# A nanobody against calpastatin

The target is bacterial calpastatin, possibly a single domain of it.

Target sequence: MPQPPNLQRFLDAQQRDYATALSEIRAGRKRSHWMWYIFPQVQGLGYSETARFYAIQNRQEAEAYLQHPVLGPRLREISAALLTLADTDATHIMGSPDDLKLRSSMTLFAALEGADPVFQRVLDKFFGGEPDKKTLQLLRQHP

Starting nanobody, numbered sequentially along the chain: QVQLQESGGGLVQAGGSLRLSCAASGNSYSFANMGWYRQAPGKEREFVAAIYGDGGTSYADSVKGRFTISRDNAKNTVYLQMNSLKPEDTAVYYCASRAALYWGQGTQVTVSS

Backbone model:
Amino acid sequence: MPQPPNLQRFLDAQQRDYATALSEIRAGRKRSHWMWYIFPQVQGLGYSETARFYAIQNRQEAEAYLQHPVLGPRLREISAALLTLADTDATHIMGSPDDLKLRSSMTLFAALEGADPVFQRVLDKFFGGEPDKKTLQLLRQHP
Amino acid sequence: QVQLQESGGGLVQAGGSLRLSCAASGNSYSFANMGWYRQAPGKEREFVAAIYGDGGTSYADSVKGRFTISRDNAKNTVYLQMNSLKPEDTAVYYCASRAALYWGQGTQVTVSS
Repeated sequence: MPQPPNLQRFLDAQQRDYATALSEIRAGRKRSHWMWYIFPQVQGLGYSETARFYAIQNRQEAEAYLQHPVLGPRLREISAALLTLADTDATHIMGSPDDLKLRSSMTLFAALEGADPVFQRVLDKFFGGEPDKKTLQLLRQHP
Repeated sequence: QVQLQESGGGLVQAGGSLRLSCAASGNSYSFANMGWYRQAPGKEREFVAAIYGDGGTSYADSVKGRFTISRDNAKNTVYLQMNSLKPEDTAVYYCASRAALYWGQGTQVTVSS
């Protein structure tokens, strides 16, 4: 039997950093190091140990993340905070390459059935609705 | 398993109108967030309009005020009403769902001057 998703790694990291990440996004500029566990990406995109540790392994884990009573609301909240900004330049807000990680994360969660509109709205506002094609490829391989 | 089918494209004179349709087939209306994109020859595909599950909409600046996206949930169909068409609107128009995980085949819109 496959084990249920274990999301504790995200809770541990966010206990210290979530409030800071939210504050930085609301101010319009990421200034500290929190990308992997605040805007998670699907497995297969990053090569570092940190990227692999915080990677979302599959669709089931992404769904569990969104339904988690702490993690889901946090992701929706910080994504909605991006939508409040007048700035539409993801590179200016996130820096490089975290702007691309944002696209990958929003693509992952926007691709889930019944996904909150906020993720697609971020893609539309900052990336002209263009998804991360690699993320979609990885999702198609494991429907 | 999930298919999107565009229709309603064609040739139209500048200043004219067309209405595109995107019919979704499959298990459910799980494509609550739907979008229209377009690609002109030699150009990158670009966002045109989106309609979201909460009923909200978004438009590219180039089409705002001229195009209207809407949906009929009973028919699982999204529409793009295109008014005051310009030659620069000439493109293949695609509908897409779920972060473009699903795309239609596209429908050609040609606007003559």

Every structure and every effect on binding here is a computed estimate, and none has been measured.

## CDR3 and the neighbouring loops

The first mutant, A99S, is predicted to have much weaker affinity for the target. In the parent, CDR3 residue A99 nestles against the target's helical T107, A110 and A111, and its backbone hydrogen-bonds to Q120. With serine there, the nanobody has no reliable placement. The site probably suits a small nonpolar group, and a hydroxyl would have to shed water to enter it.

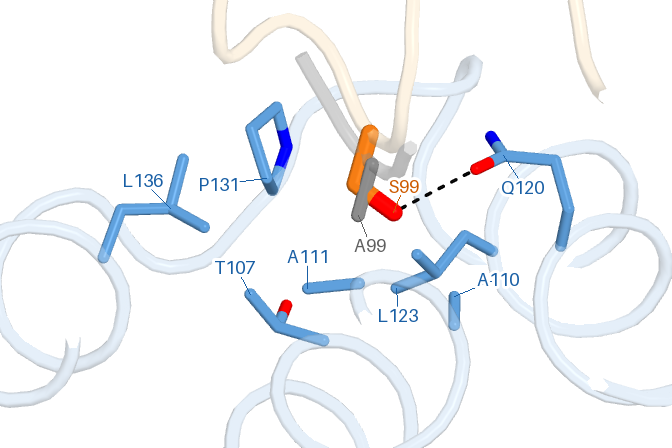
A99S beside target T107, A110, A111 and Q120, with the old side chain gray, the new one orange and target residues blue. These views use one predicted model apiece and draw its polar contacts as dashes; the text follows the consensus of the predictions, so the two can differ.

The computed verdict on S30L+S58T+R98F is greatly reduced binding. The parent's S30, in CDR1, has no consistent partner, and S58, in CDR2, only grazes target R121. R98 in CDR3 does more, lying against target A111 and E113 and hydrogen-bonding to the A111 backbone, though it also comes near the like charge of target R59. The mutant finds no convincing pose. Phenylalanine removes that repulsion but cannot hydrogen-bond through its side chain, which may matter, although none of the three substitutions is isolated.

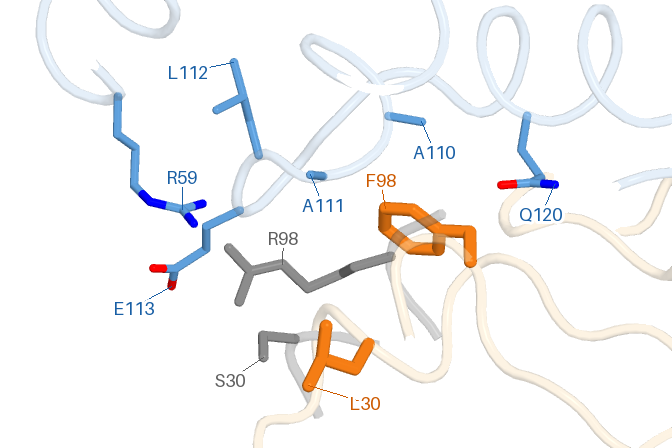
R98F and S30L, with target R59, A111 and E113.

## The face along target P117 to D124

The N33I mutant shows far poorer predicted binding. N33, in CDR1, rests on target P117 and Q120, whereas isoleucine keeps only Q120. Farther away, framework Y37 no longer presses against target G129, and binder A100 loses target P131. Those distant losses suggest that the branched, nonpolar side chain changes how the whole nanobody sits.

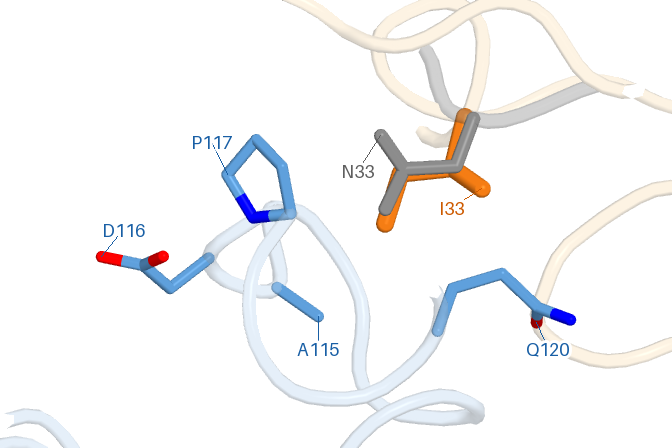
N33I with target A115, D116, P117 and Q120.

Swapping in Y52K is expected to leave the nanobody a much weaker binder. This CDR2 tyrosine spreads across target P117, Q120, R121 and D124 and hydrogen-bonds to D124. The lysine mutant cannot be placed with any certainty. Lysine could in principle pair with the aspartate, but it offers no broad ring to cover the helix and would bring a positive charge near R121.

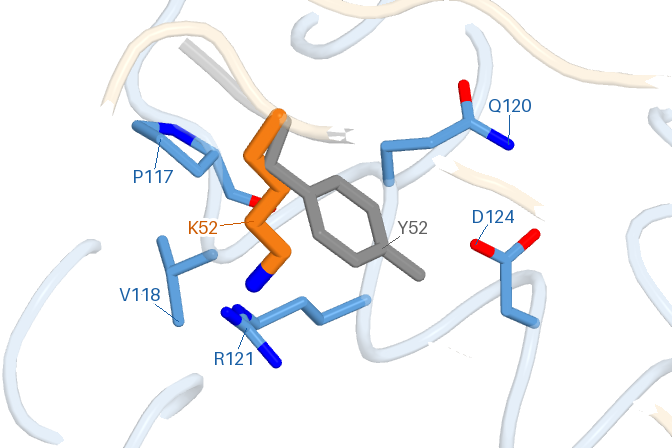
Y52K laid onto the parent's pose, with target P117, Q120, R121 and D124.

For Y52F+G53P+L101R, the model returns severely impaired binding, with no settled pose. Phenylalanine keeps the ring of Y52 but drops the hydroxyl that can bond to target D124. Proline stiffens CDR2 where G53 skims target P117. In CDR3, L101 lies against target L136 and R140, with a backbone hydrogen bond to R140, so arginine there trades a hydrophobic contact for a possible charge repulsion. Any of these could be responsible.

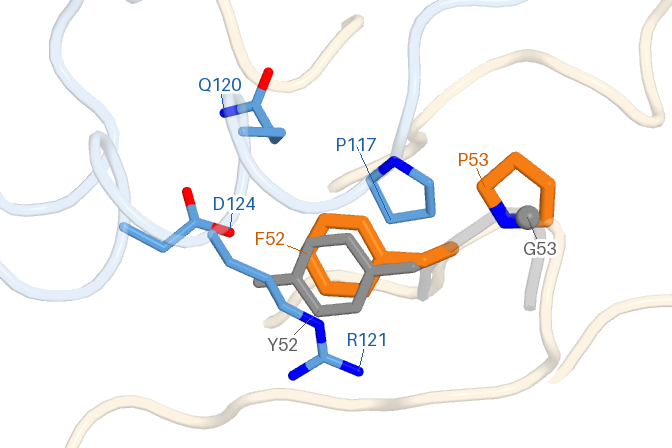
Y52F and G53P laid onto the parent's pose, with target P117, Q120, R121 and D124.

## CDR1 and CDR3 at the interface

With S28E+A100P+Y102F, predicted affinity falls steeply. Neither S28 in CDR1 nor Y102 in CDR3 has a steady target contact in the parent, while A100 sits against target P131. The mutant has no dependable binding mode. I would suspect the proline, which constrains the backbone between the contacting residues A99 and L101, but the other two substitutions cannot be excluded.

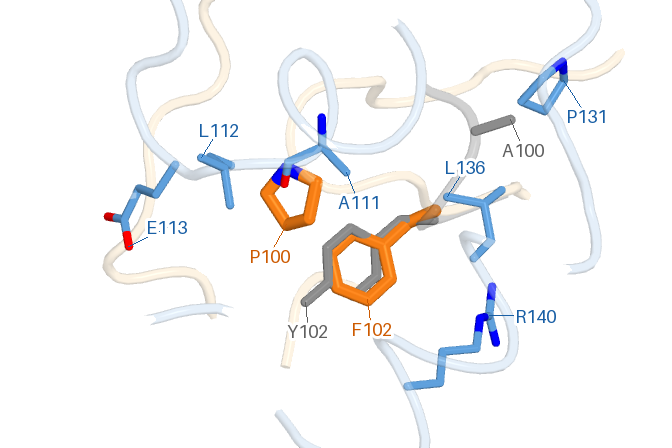
A100P and Y102F laid onto the parent's pose, with target residues including P131, L136 and R140.

Y29S+S30G+A32G improves modelled affinity, and this mutant becomes the parent. None of the three original CDR1 residues holds a steady contact with the target. Afterwards, S29 brushes target E113 and the two glycines still have no regular partner. So light a contact hardly explains the gain. Smaller side chains and a more flexible backbone may let the loop settle more comfortably, but the credit belongs to the set.

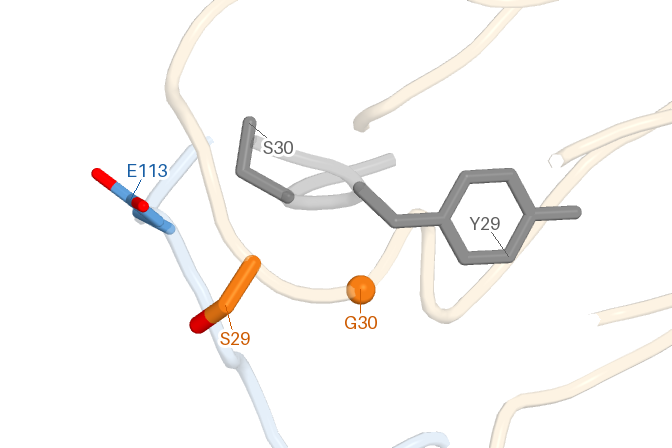
Y29S and S30G, with target E113.

The prediction for D54F+A99V+L101I is a large loss of binding. D54, in CDR2, touches target P117 and forms a salt bridge with R121, which phenylalanine cannot do. Valine adds bulk where A99 meets target T107, A110 and A111, and isoleucine moves the branch point of the side chain facing target L136 and R140. No trustworthy pose remains. Both the lost charge pair and crowding in CDR3 are plausible causes.

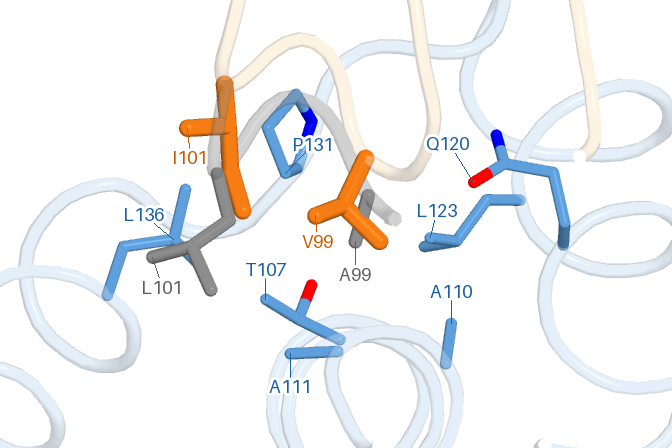
A99V and L101I, with target T107, A110, A111 and L136.

N33I, now made in the parent with the remodelled CDR1, again shows much poorer computed binding. Here N33 rests on target Q120, and with isoleucine the complex has no well-defined arrangement at all. The same direction in two backgrounds suggests that this position prefers a compact polar side chain.

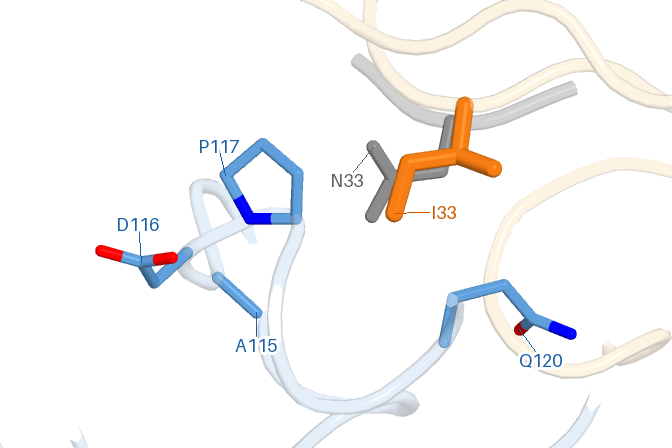
N33I in the new parent, with target A115, D116, P117 and Q120.

Introducing N33H+Y52R+L101I should, by the model, make a far weaker binder, and its placement is unresolved. Histidine puts a ring where N33 meets target Q120. Arginine replaces the tyrosine that covers target P117 to D124, bringing a positive charge toward R121 as lysine does. Isoleucine reshapes the side chain that meets target L136 and R140. Y52R fits the earlier lysine result, but its share cannot be separated out.

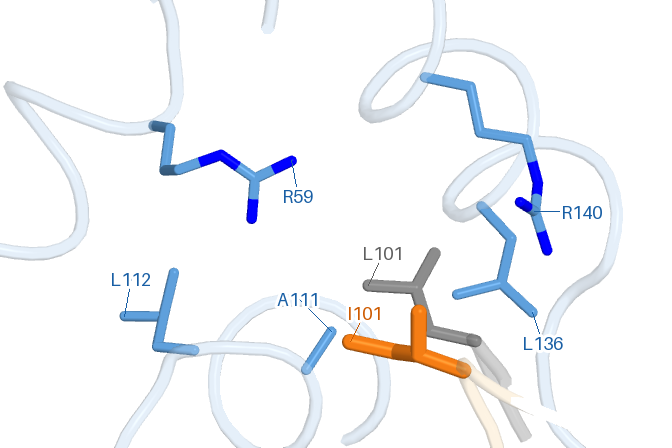
L101I laid onto the parent's pose, with target residues including L136 and R140.

## CDR2 beside target P117 and R121

The model gives Y52Q+G53P+T57S heavily impaired binding and no firm pose. In the parent, G53 and T57 make only glancing contact with target P117 and R121 respectively, while Y52 covers the helix and bonds to D124. Glutamine can hydrogen-bond but lacks the aromatic surface. Since G53P is present again, a distorted loop is just as possible an explanation.

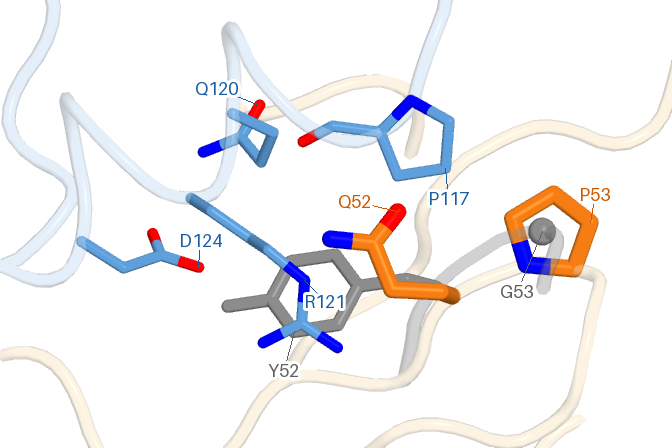
Y52Q and G53P laid onto the parent's pose, with target P117, Q120, R121 and D124.

The D54W mutant's predicted affinity drops sharply. The aspartate lies against target P117 and pairs with R121, and the tryptophan mutant cannot be docked convincingly. An indole can stack on proline or arginine in other settings, but here a small acid seems the better fit. This agrees with the mutant containing D54F, though neither separates lost charge from added bulk.

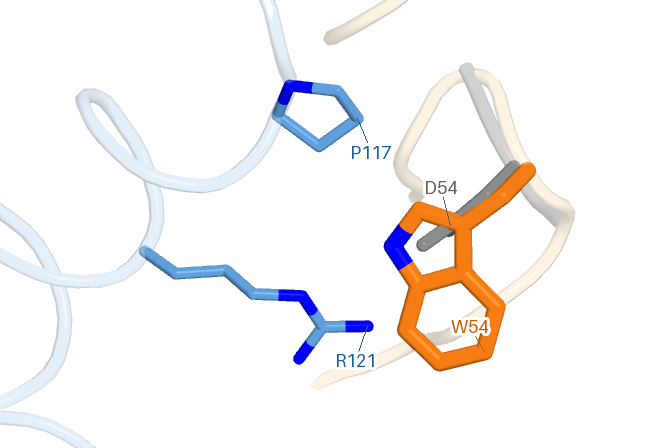
D54W laid onto the parent's pose, with target P117 and R121.

G53S raises predicted affinity and is carried forward into the parent. Serine, like the glycine, only skims target P117. The visible change is elsewhere, as binder N33 gains a hydrogen bond to the backbone of target A115. Serine may steady CDR2 and help position the adjacent CDR1, without imposing the severe backbone restriction of proline.

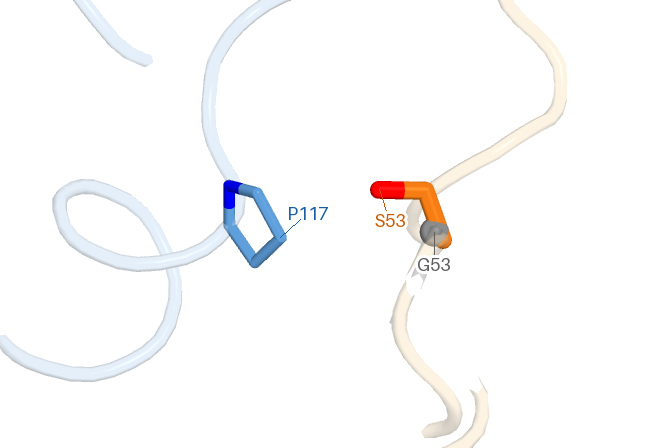
G53S beside target P117.

## The CDR3 contact with P131 and the CDR1 edge

The modelled verdict on A100E is much reduced binding. Glutamate still touches target P131, as the alanine does, but the neighbouring binder residue L101 no longer lies against target L136 and R140. A larger side chain at position 100 probably pushes this stretch of CDR3 out of place, and its charge offers little to a proline.

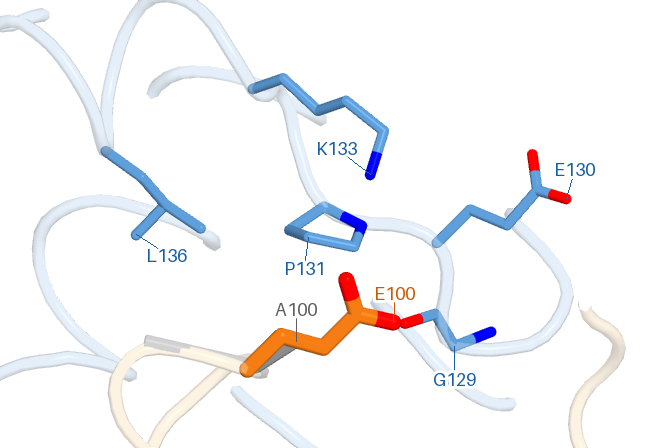
A100E with target G129, E130, P131, K133 and L136.

The S28T mutant shows essentially unchanged predicted binding, so the parent keeps serine. By now S28 hydrogen-bonds to target E113, whereas threonine has no steady contact. Binder N33 also loses its bond to the target A115 backbone while gaining contact with P117. Either these changes offset one another or the two hydrogen bonds contribute little individually.

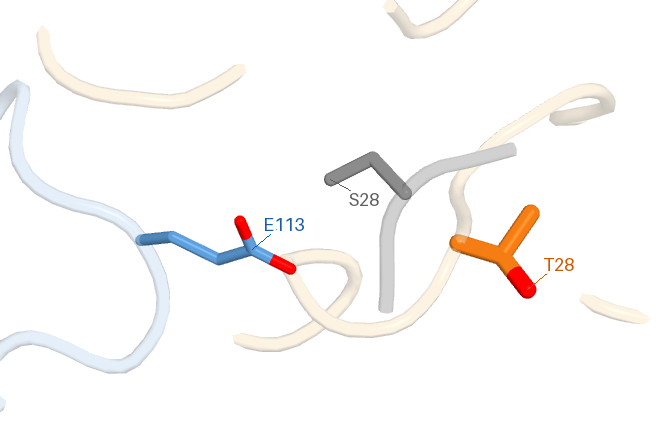
S28T beside target E113.

Swapping in F31L is expected to make the nanobody a stronger binder, and this mutant takes over as parent. Neither phenylalanine nor leucine at this CDR1 position has a steady contact with the target, so the contacts do not explain the gain. An effect on the loop's own shape is possible.

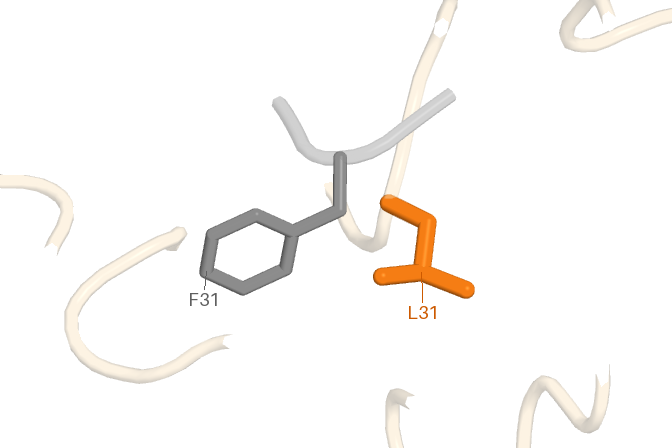
F31L, with no target residue close enough to be drawn.

For A100T, the model reports strongly impaired binding. Threonine gives up the alanine's contact with target P131 and only grazes L136 and R140. Binder L101 picks up target K133 and Y52 closes on D124, but CDR1 loses the hydrogen bonds from S28 and the S29 backbone to target E113, and from N33 to the A115 backbone. As with glutamate, enlarging position 100 seems to disturb the fit well beyond the residue itself.

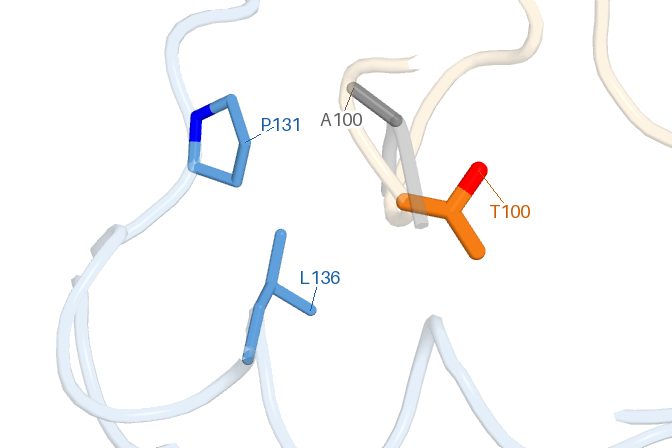
A100T with target P131 and L136.

## What this target wants

The best design carries Y29S+S30G+F31L+A32G+G53S. It is predicted to bind far better than the starting nanobody, and its interface is modelled with confidence.

Final sequence: QVQLQESGGGLVQAGGSLRLSCAASGNSSGLGNMGWYRQAPGKEREFVAAIYSDGGTSYADSVKGRFTISRDNAKNTVYLQMNSLKPEDTAVYYCASRAALYWGQGTQVTVSS

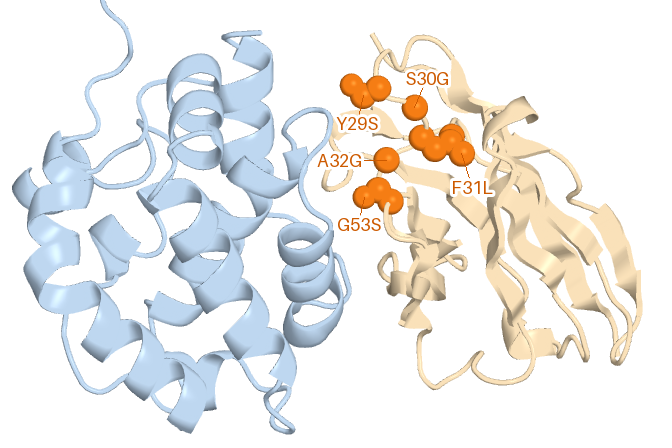
The final complex, with the target pale blue, the nanobody pale orange and the side chains that differ from the start as orange spheres.

The predictions favor preserving the core contacts of CDR2 and CDR3. In CDR2, that means tyrosine at 52, covering target P117, Q120 and R121 and bonding to D124, and a small acid at 54 to pair with R121. In CDR3, they favor alanine at 99 against target T107, A110 and A111, and alanine at 100 against P131. R98, beside target A111 and E113, and L101, against L136 and R140, also look worth keeping, though they are only ever changed alongside other residues.

N33 suits the surface around target A115, P117 and Q120. The framework contributes too, with Y37 on target G129, F47 on D124 and G128, and R45 forming a salt bridge with E130 in the final model, although no mutant tests these positions.

The predicted gains come from positions that had little or no target contact. They favor serine at 53 and a lighter CDR1, with leucine at 31, glycines at 30 and 32, and a serine at 29 that ends up hydrogen-bonding to target E113. Position 28 accepts serine or threonine. The models argue against larger or polar side chains at 99 and 100, isoleucine at 33, lysine at 52 and bulky aromatics at 54, and less directly against proline at 53 or 100.